Side-chain edits to a helical minibinder against flavodoxin

A tyrosine on one of the target's helices, set among acidic residues, was the most distinctive feature of this site on flavodoxin from Bacilli. The rest of the site was formed largely by loops bearing a mix of acidic, aromatic and other side chains. The binder was a 71-residue minibinder that met this surface with two helices. All structures and outcomes reported here were computed, and none was measured in an experiment.

Target sequence: MTKVLIVYASLTGNTRTGAHILEEAFKELDTDVDVLESYDADPFEYEDYDICVVGTYTYGTDADLPDEIVDFYEELEDVDLDGKVYGVFGSGDVFYVGKYCLCVDYFEEQFEKTGAQKGANGIKYNLDPDEEATTNLKSFAKELVAKLEQMN

Starting design: SERRKESLQAAENPVERHMKILQYRLLAATERFEAGEGDPDVLEAEIASLRRQLAVLVERQKELQARRKAA

Modelled complex:
């Protein structure tokens, strides 16, 4: 049975909502999905999973990583995820011109160091997920499972 | 564990910082709305969004504090 781990950092609930949309989508795809906030997670836990997901927000003029996920991010590059699929999503705020959802890109770059393969384009949405973002997140879950199946 | 306590403390810092930022944005949006500047429907939606986010941050702060003390 395909195993999925979603790790997320959320400040105002917008990323948590995205994580739960994904959790339900993965359950509908008959996967065994676990969801953890970043302060409860260690990136080496991904070794026990087939699909590795990160959700992270970007709210600020400097587009720094959320303080609570920095150590997770830094340690991730040391994990061997060869044969696994990754995907990244996150909430941003268009108020911060030029900085929209950059933390999604930072985590995609970090996952590339692990040997994991990208399963879908990163999902970026403004604040709370709207109907378009919800649809995109559901498609994202399907794409990650499909990519893993192509690799097996 | 020590790592979990440090991570929980790190999660509290952005809550405090963001509350200050959103309070300032809420003040500025409210002043624009009262001055009749811009689209009133857009400003009302922005003000409502900022208030909801501030309420969530208050609860988030309580949750993180409780988890840190229990760790």
């Amino acid at each position: 049975m395909t195993k999925v781990l979603i790790v997320y950092a959320s400040l105002t609930g917008n990323t948590r909502t995205g994580a739960h949309i994904l959790e339900e989508a993965f359950k509908e795809l008959d996967t065994d999905v676990d969801v953890l906030e970043s302060y409860d997670a260690d990136p080496f836990e991904y070794e026990d999973y087939d699909i590795c997901v990160v959700g992270t927000y970007t709210y600020g003029t400097d587009a720094d990583l959320p303080d609570e996920i920095v150590d997770f991010y830094e340690e991730l590059e040391d994990v061997d995820l060869d044969g696994k699929v990754y995907g990244v999503f996150g909430s941003g705020d268009v108020f911060y011109v030029g900085k929209y959802c950059l933390c999604v890109d930072y985590f995609e770059e970090q996952f590339e160091k692990t040997g994991a393969q990208k399963g879908a384009n990163g999902i970026k949405y403004n604040l709370d997920p709207d109907e378009e973002a919800t649809t995109n997140l559901k498609s994202f879950a399907k794409e990650l499972v499909a990519k893993l199946e192509q690799m097996n | 564990s020590e790592r979990r306590k440090e991570s929980l403390q790190a999660a509290e810092n952005p809550v405090e910082r963001h509350m200050k930022i959103l309070q300032y944005r809420l003040l500025a949006a409210t002043e624009r709305f009262e001055a009749g500047e811009g689209d009133p429907d857009v400003l009302e939606a922005e003000i409502a969004s900022l208030r909801r986010q501030l309420a969530v941050l208050v609860e988030r702060q309580k949750e993180l504090q409780a988890r840190r003390k229990a760790a």

In the starting model, binder helix 1 ran from target Y39 past D67 and E68 to the loop carrying D93 and F95. Helix 2 lay against target L11 and T12 and reached back to E37 and Y39. Each mutant was made from the best design so far and compared with it.

The first mutant carried S7R, at a helix 1 serine that rested against target Y39. The edit was predicted to improve binding and was carried forward. The arginine still lay against Y39, and it added a hydrogen bond to the backbone of target A41 and a salt bridge with E75, although binder Q53 lost its contact with target T12. A long, positive side chain probably suited this spot because it could reach past the ring to the acidic surface beyond.

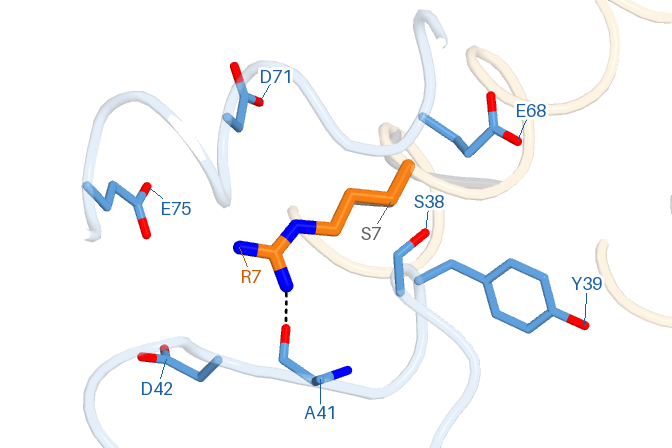
Binder edit S7R, with the old side chain in gray, the new one in orange, and target residues including Y39, A41 and E75 in blue. Dashes in these pictures mark polar contacts in a single prediction; the description keeps to bonds found in a majority of the models.

R25P+R67V replaced an arginine in each helix. Binder R25 had paired with target D93 and leaned on F95, while R67 had lain against target Y39 and hydrogen-bonded to it. Predicted affinity fell, and the mutant was set aside. The proline made no stable target contact, the valine touched Y39 without a hydrogen bond, and binder L57 came away from target T12. Lost polar contacts or distortion of helix 1 by proline could each have contributed.

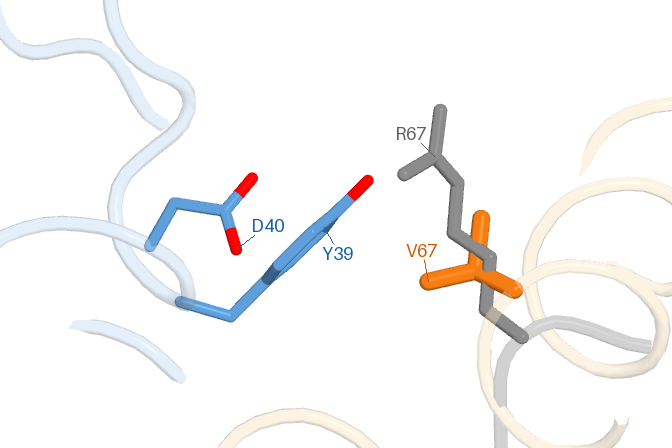
Binder edit R67V beside target Y39 and D40.

I21E changed a helix 1 isoleucine that only grazed target Y96. This mutant was predicted to bind better and became the best design so far. The glutamate settled against Y96 and formed a hydrogen bond with it. The gain probably came from giving the tyrosine a polar partner, a role that isoleucine could not fill.

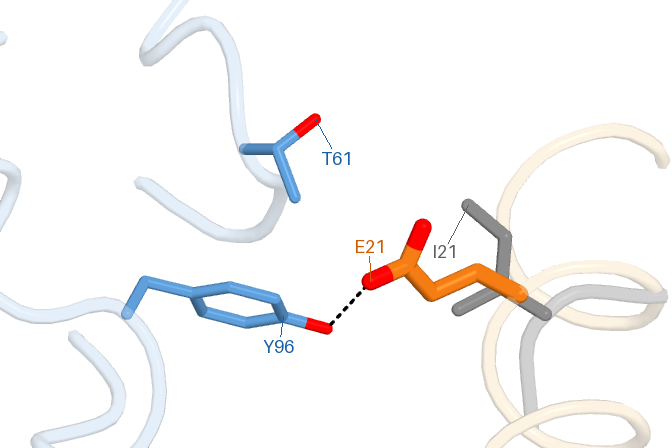
Binder edit I21E with target T61 and Y96.

L8V shortened a helix 1 leucine that sat against target Y39. The edit was computed to be unfavorable and was dropped. Valine still touched Y39, so no lost contact explained the result. It may have covered the ring less fully, and its branching close to the backbone generally suits a helix less well.

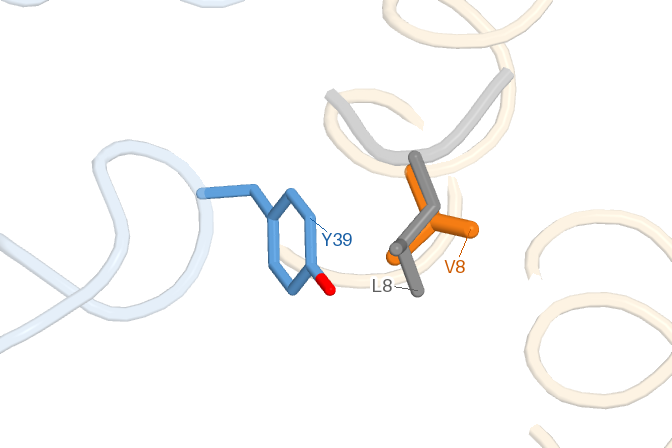
Binder edit L8V next to target Y39.

L22D+L57M altered a helix 1 leucine at the fringe of target Y96 and a helix 2 leucine lying on target L11 and T12. The mutant was expected to be a weaker binder and was not kept. Yet methionine retained the old contacts, the aspartate met target Y59 with a hydrogen bond, binder R25 and Q53 also bonded to Y59, and Q53 regained target T12. These added contacts did not explain the outcome. Possible costs included partly burying a charge and placing aspartate within a helix.

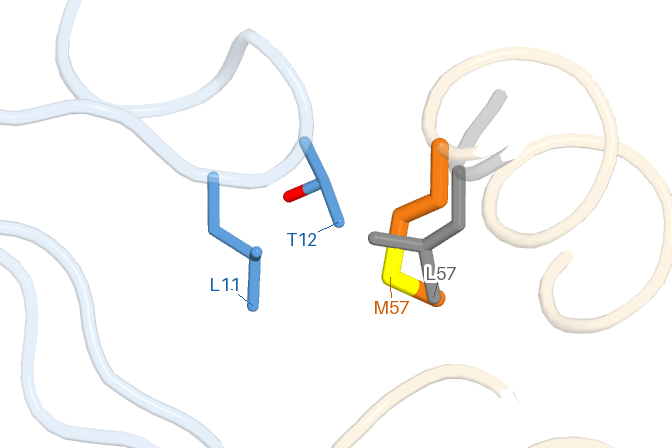
Binder edit L57M against target L11 and T12.

S49G+L57S changed two helix 2 residues, a serine that skimmed target L127 and the leucine on target L11 and T12. Predicted affinity fell sharply, and the pair was discarded. The binder could no longer be placed reliably on the target, so no new contacts could be assigned. Serine probably removed useful hydrophobic surface and glycine may have loosened the helix, but their effects were not separated.

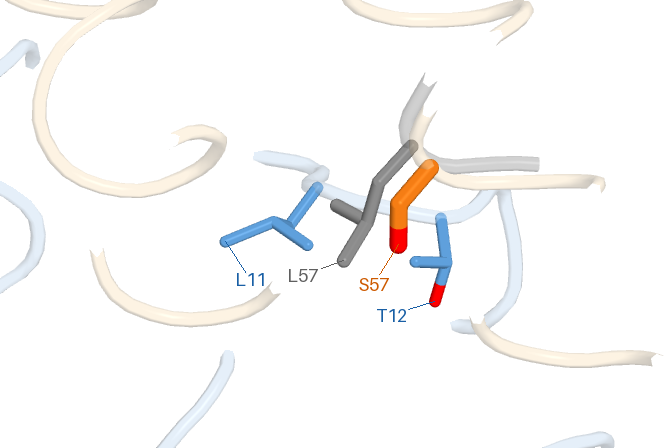
Binder edit L57S, drawn with target L11 and T12.

A11K put a lysine in place of a helix 1 alanine that sat against target E68. The edit was predicted to impair binding severely, so alanine stayed. The lysine lay against target Y39 instead of pairing with E68. Binder R4 lost its salt bridge with target D40, and binder R7 lost its contacts with target Y39 and A41. The position apparently had too little room for a long side chain, even one complementary in charge.

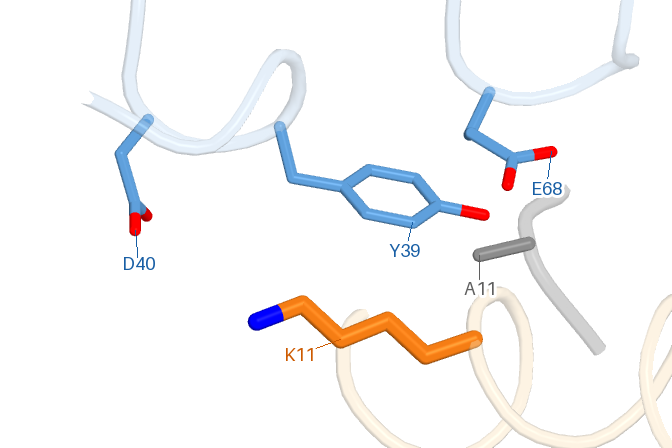
Binder edit A11K among target Y39, D40 and E68.

R7K exchanged the helix 1 arginine that lay along target Y39 and bonded to the backbone of A41. Predicted affinity was essentially unchanged, and arginine was retained. Lysine reproduced those contacts, which suggested that length and positive charge mattered more here than the particular shape of arginine.

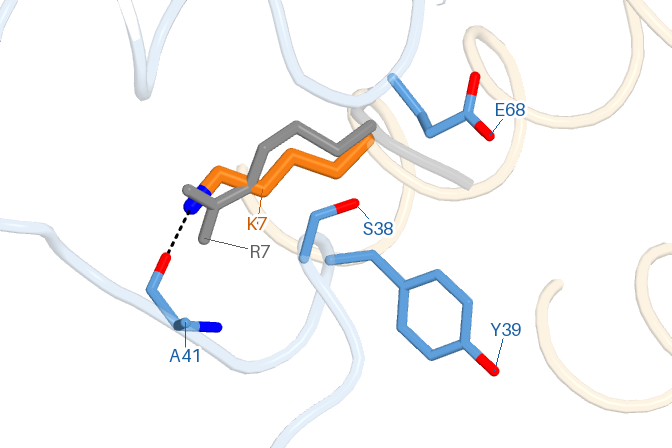
Binder edit R7K near target S38, Y39, A41 and E68.

R60Y replaced a helix 2 arginine that bonded to the backbone of target S10 and paired with E37, while lying near the like charge of target R16. The mutant was predicted to bind worse and was set aside. Tyrosine kept the backbone hydrogen bond and touched target L11, but the salt bridge was gone. Pairing with E37 seemed to be worth more than the new packing and any relief from repulsion.

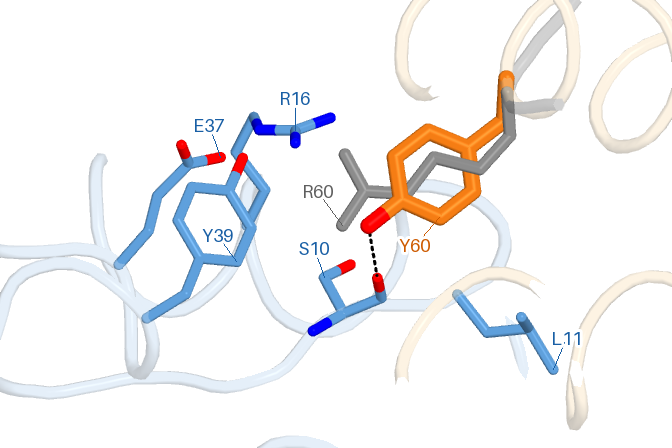
Binder edit R60Y with target residues including S10, L11, R16 and E37.

A10G removed a helix 1 methyl group that rested on target D67. The change was computed to be unfavorable and was not adopted. Glycine hardly reached D67, although binder L64 gained a contact with target Y39. Reduced packing at D67 and a more flexible helix were both plausible causes.

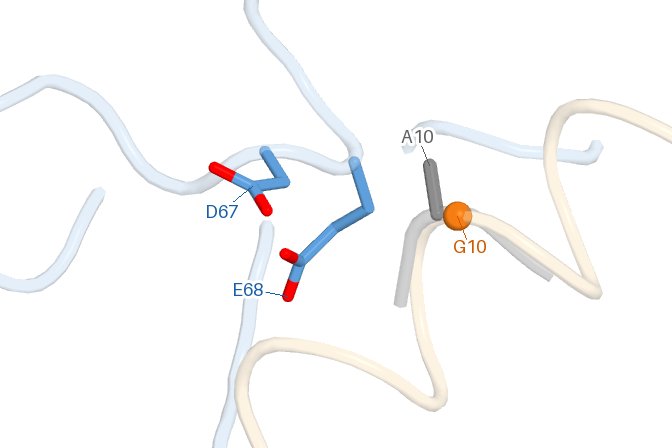
Binder edit A10G beside target D67 and E68.

L8M+Q53E altered the helix 1 leucine on target Y39 and a helix 2 glutamine in marginal contact with target T12 and L127. This mutant was expected to be a much weaker binder and was discarded. Methionine stayed on Y39, and the glutamate lay against T12 with a hydrogen bond, so the contacts did not account for the large decline. Added negative charge facing an acidic target, or a poorer fit of methionine, may have played a part.

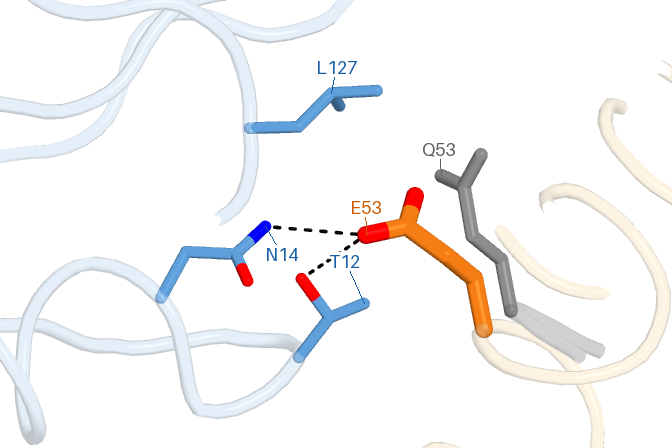
Binder edit Q53E with target T12, N14 and L127.

R25D+L57Q changed the helix 1 arginine that engaged target D93, F95 and Y96, together with the helix 2 leucine on target L11 and T12. The pair was computed to be strongly unfavorable and was rejected. No dependable bound arrangement emerged. Aspartate would be expected to repel D93, and glutamine to suit L11 poorly. Every mutant altering binder position 25 or 57 had fared worse, but each carried a second edit, so neither position could be blamed alone.

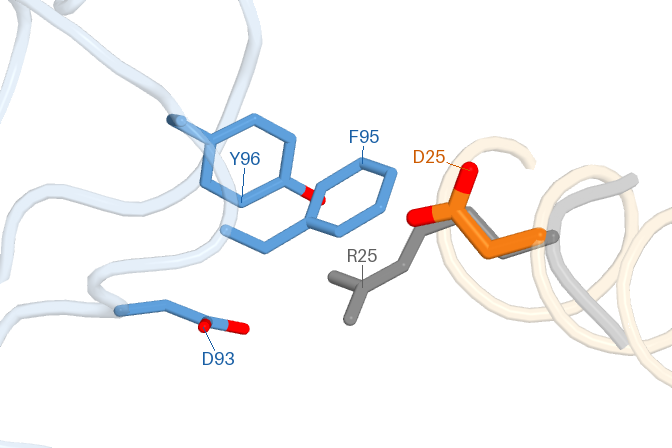
Binder edit R25D, with the mutant overlaid on the earlier design's pose, beside target D93, F95 and Y96.

A10K lengthened the helix 1 alanine that rested on target D67. The mutant was predicted to bind about as well as before, and alanine remained. The lysine formed a salt bridge with target D71, perhaps too exposed and mobile to yield a net gain. Unlike neighboring position 11, this position evidently had room for a long side chain.

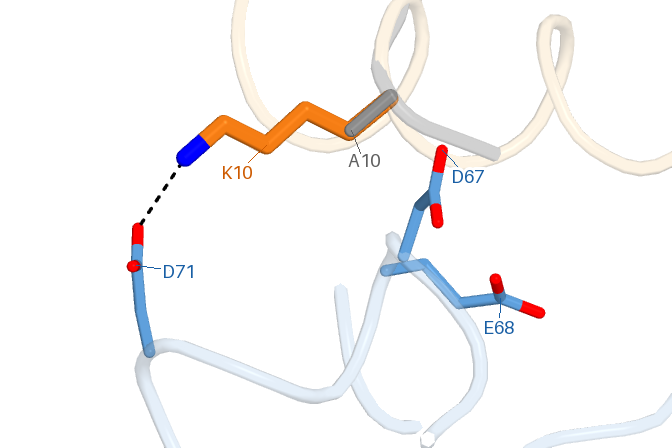
Binder edit A10K near target D67, E68 and D71.

R67Q replaced the helix 2 arginine that lay against target Y39 and hydrogen-bonded to it. The edit was computed to be neutral and was not carried forward. Glutamine preserved both the packing and the hydrogen bond, which implied that positive charge was dispensable here.

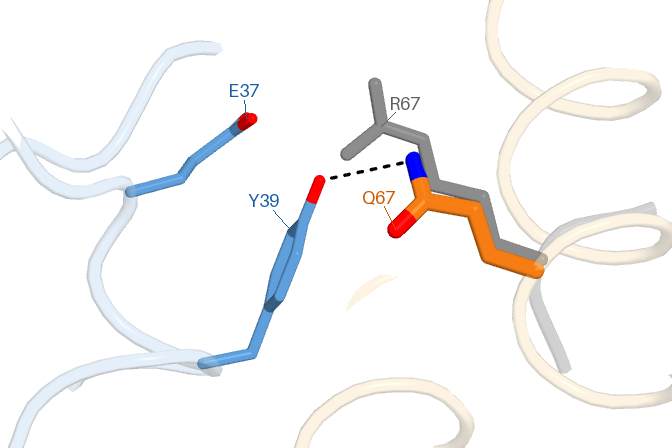
Binder edit R67Q with target E37 and Y39.

P14D+H18Y changed two helix 1 residues, a proline touching target D67 and a histidine lying on target L11 and Y59. Predicted affinity rose, and both edits entered the best design so far. The aspartate lay against target P66 and D67 and hydrogen-bonded to the backbone of D67 and E68, despite their nearby negative charges. The tyrosine kept the histidine's contacts and extended to target Y96. The backbone bonds, the removal of proline or the larger ring could have helped, but neither edit was tested alone.

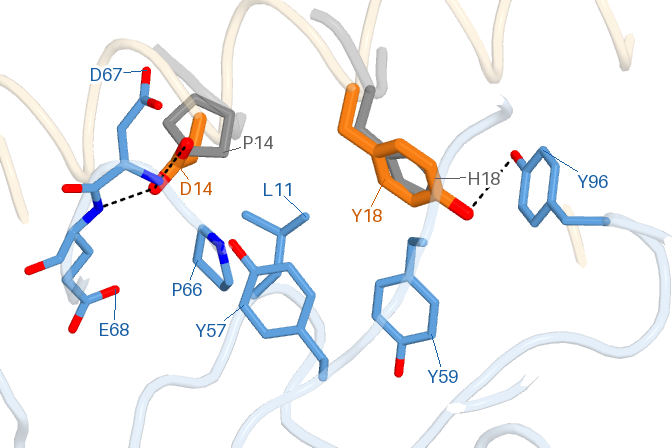
Binder edits P14D+H18Y with target residues including L11, Y59, P66, D67, E68 and Y96.

R3Y replaced an arginine near the start of helix 1 that formed a salt bridge with target E75. Predicted affinity held roughly level, and the arginine stayed. Tyrosine made a hydrogen bond to the same glutamate, which apparently compensated for the lost charge pair.

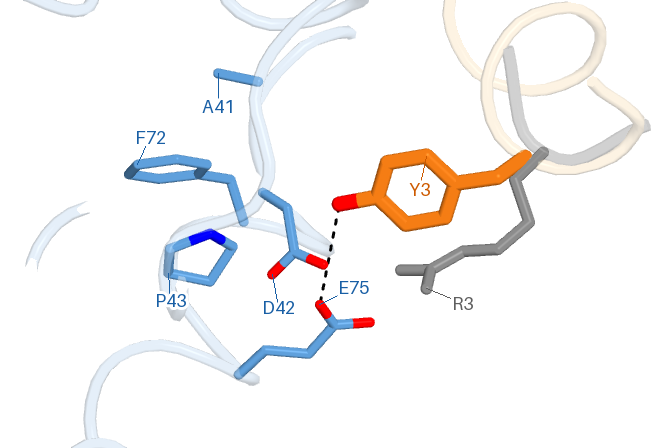
Binder edit R3Y near target residues including D42, F72 and E75.

The best design overall carried S7R+P14D+H18Y+I21E. It was predicted to bind far better than the starting design, and its interface was modelled with confidence.

Final design: SERRKERLQAAENDVERYMKELQYRLLAATERFEAGEGDPDVLEAEIASLRRQLAVLVERQKELQARRKAA

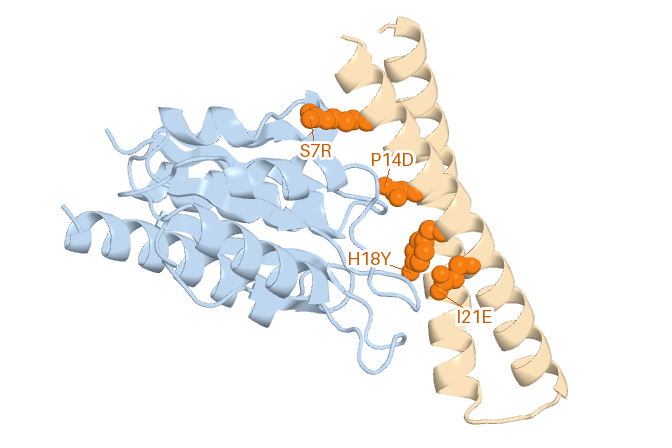
The final complex, with the target in pale blue, the binder in pale orange, and the side chains that differ from the start as orange spheres.

Taken together, the predictions favored a binder that surrounded target Y39 and paired with the acids near it. That meant arginine or lysine at binder position 7, leucine rather than valine at 8, and a small residue such as alanine at 11. Side chains able to donate a hydrogen bond sufficed at positions 3 and 67, and position 10 accepted alanine or lysine. Along the target loops carrying Y59, D67 and Y96, the predictions favored glutamate at binder position 21 and the combination of aspartate at 14 with tyrosine at 18. They also favored keeping binder R60 against target E37 and, on the less direct evidence of paired edits, binder R25 against target D93 and binder L57 on target L11 and T12.

The predictions disfavored a long side chain at position 11, loss of the salt bridge at 60, and mutants that put glycine or proline into the helices or a polar residue at 57. Charge alone was a poor guide on this acidic target, since some added lysines gained nothing or did harm while some mutants with added carboxylates improved. The edits favored for predicted binding extended the local contacts while leaving the main interface intact.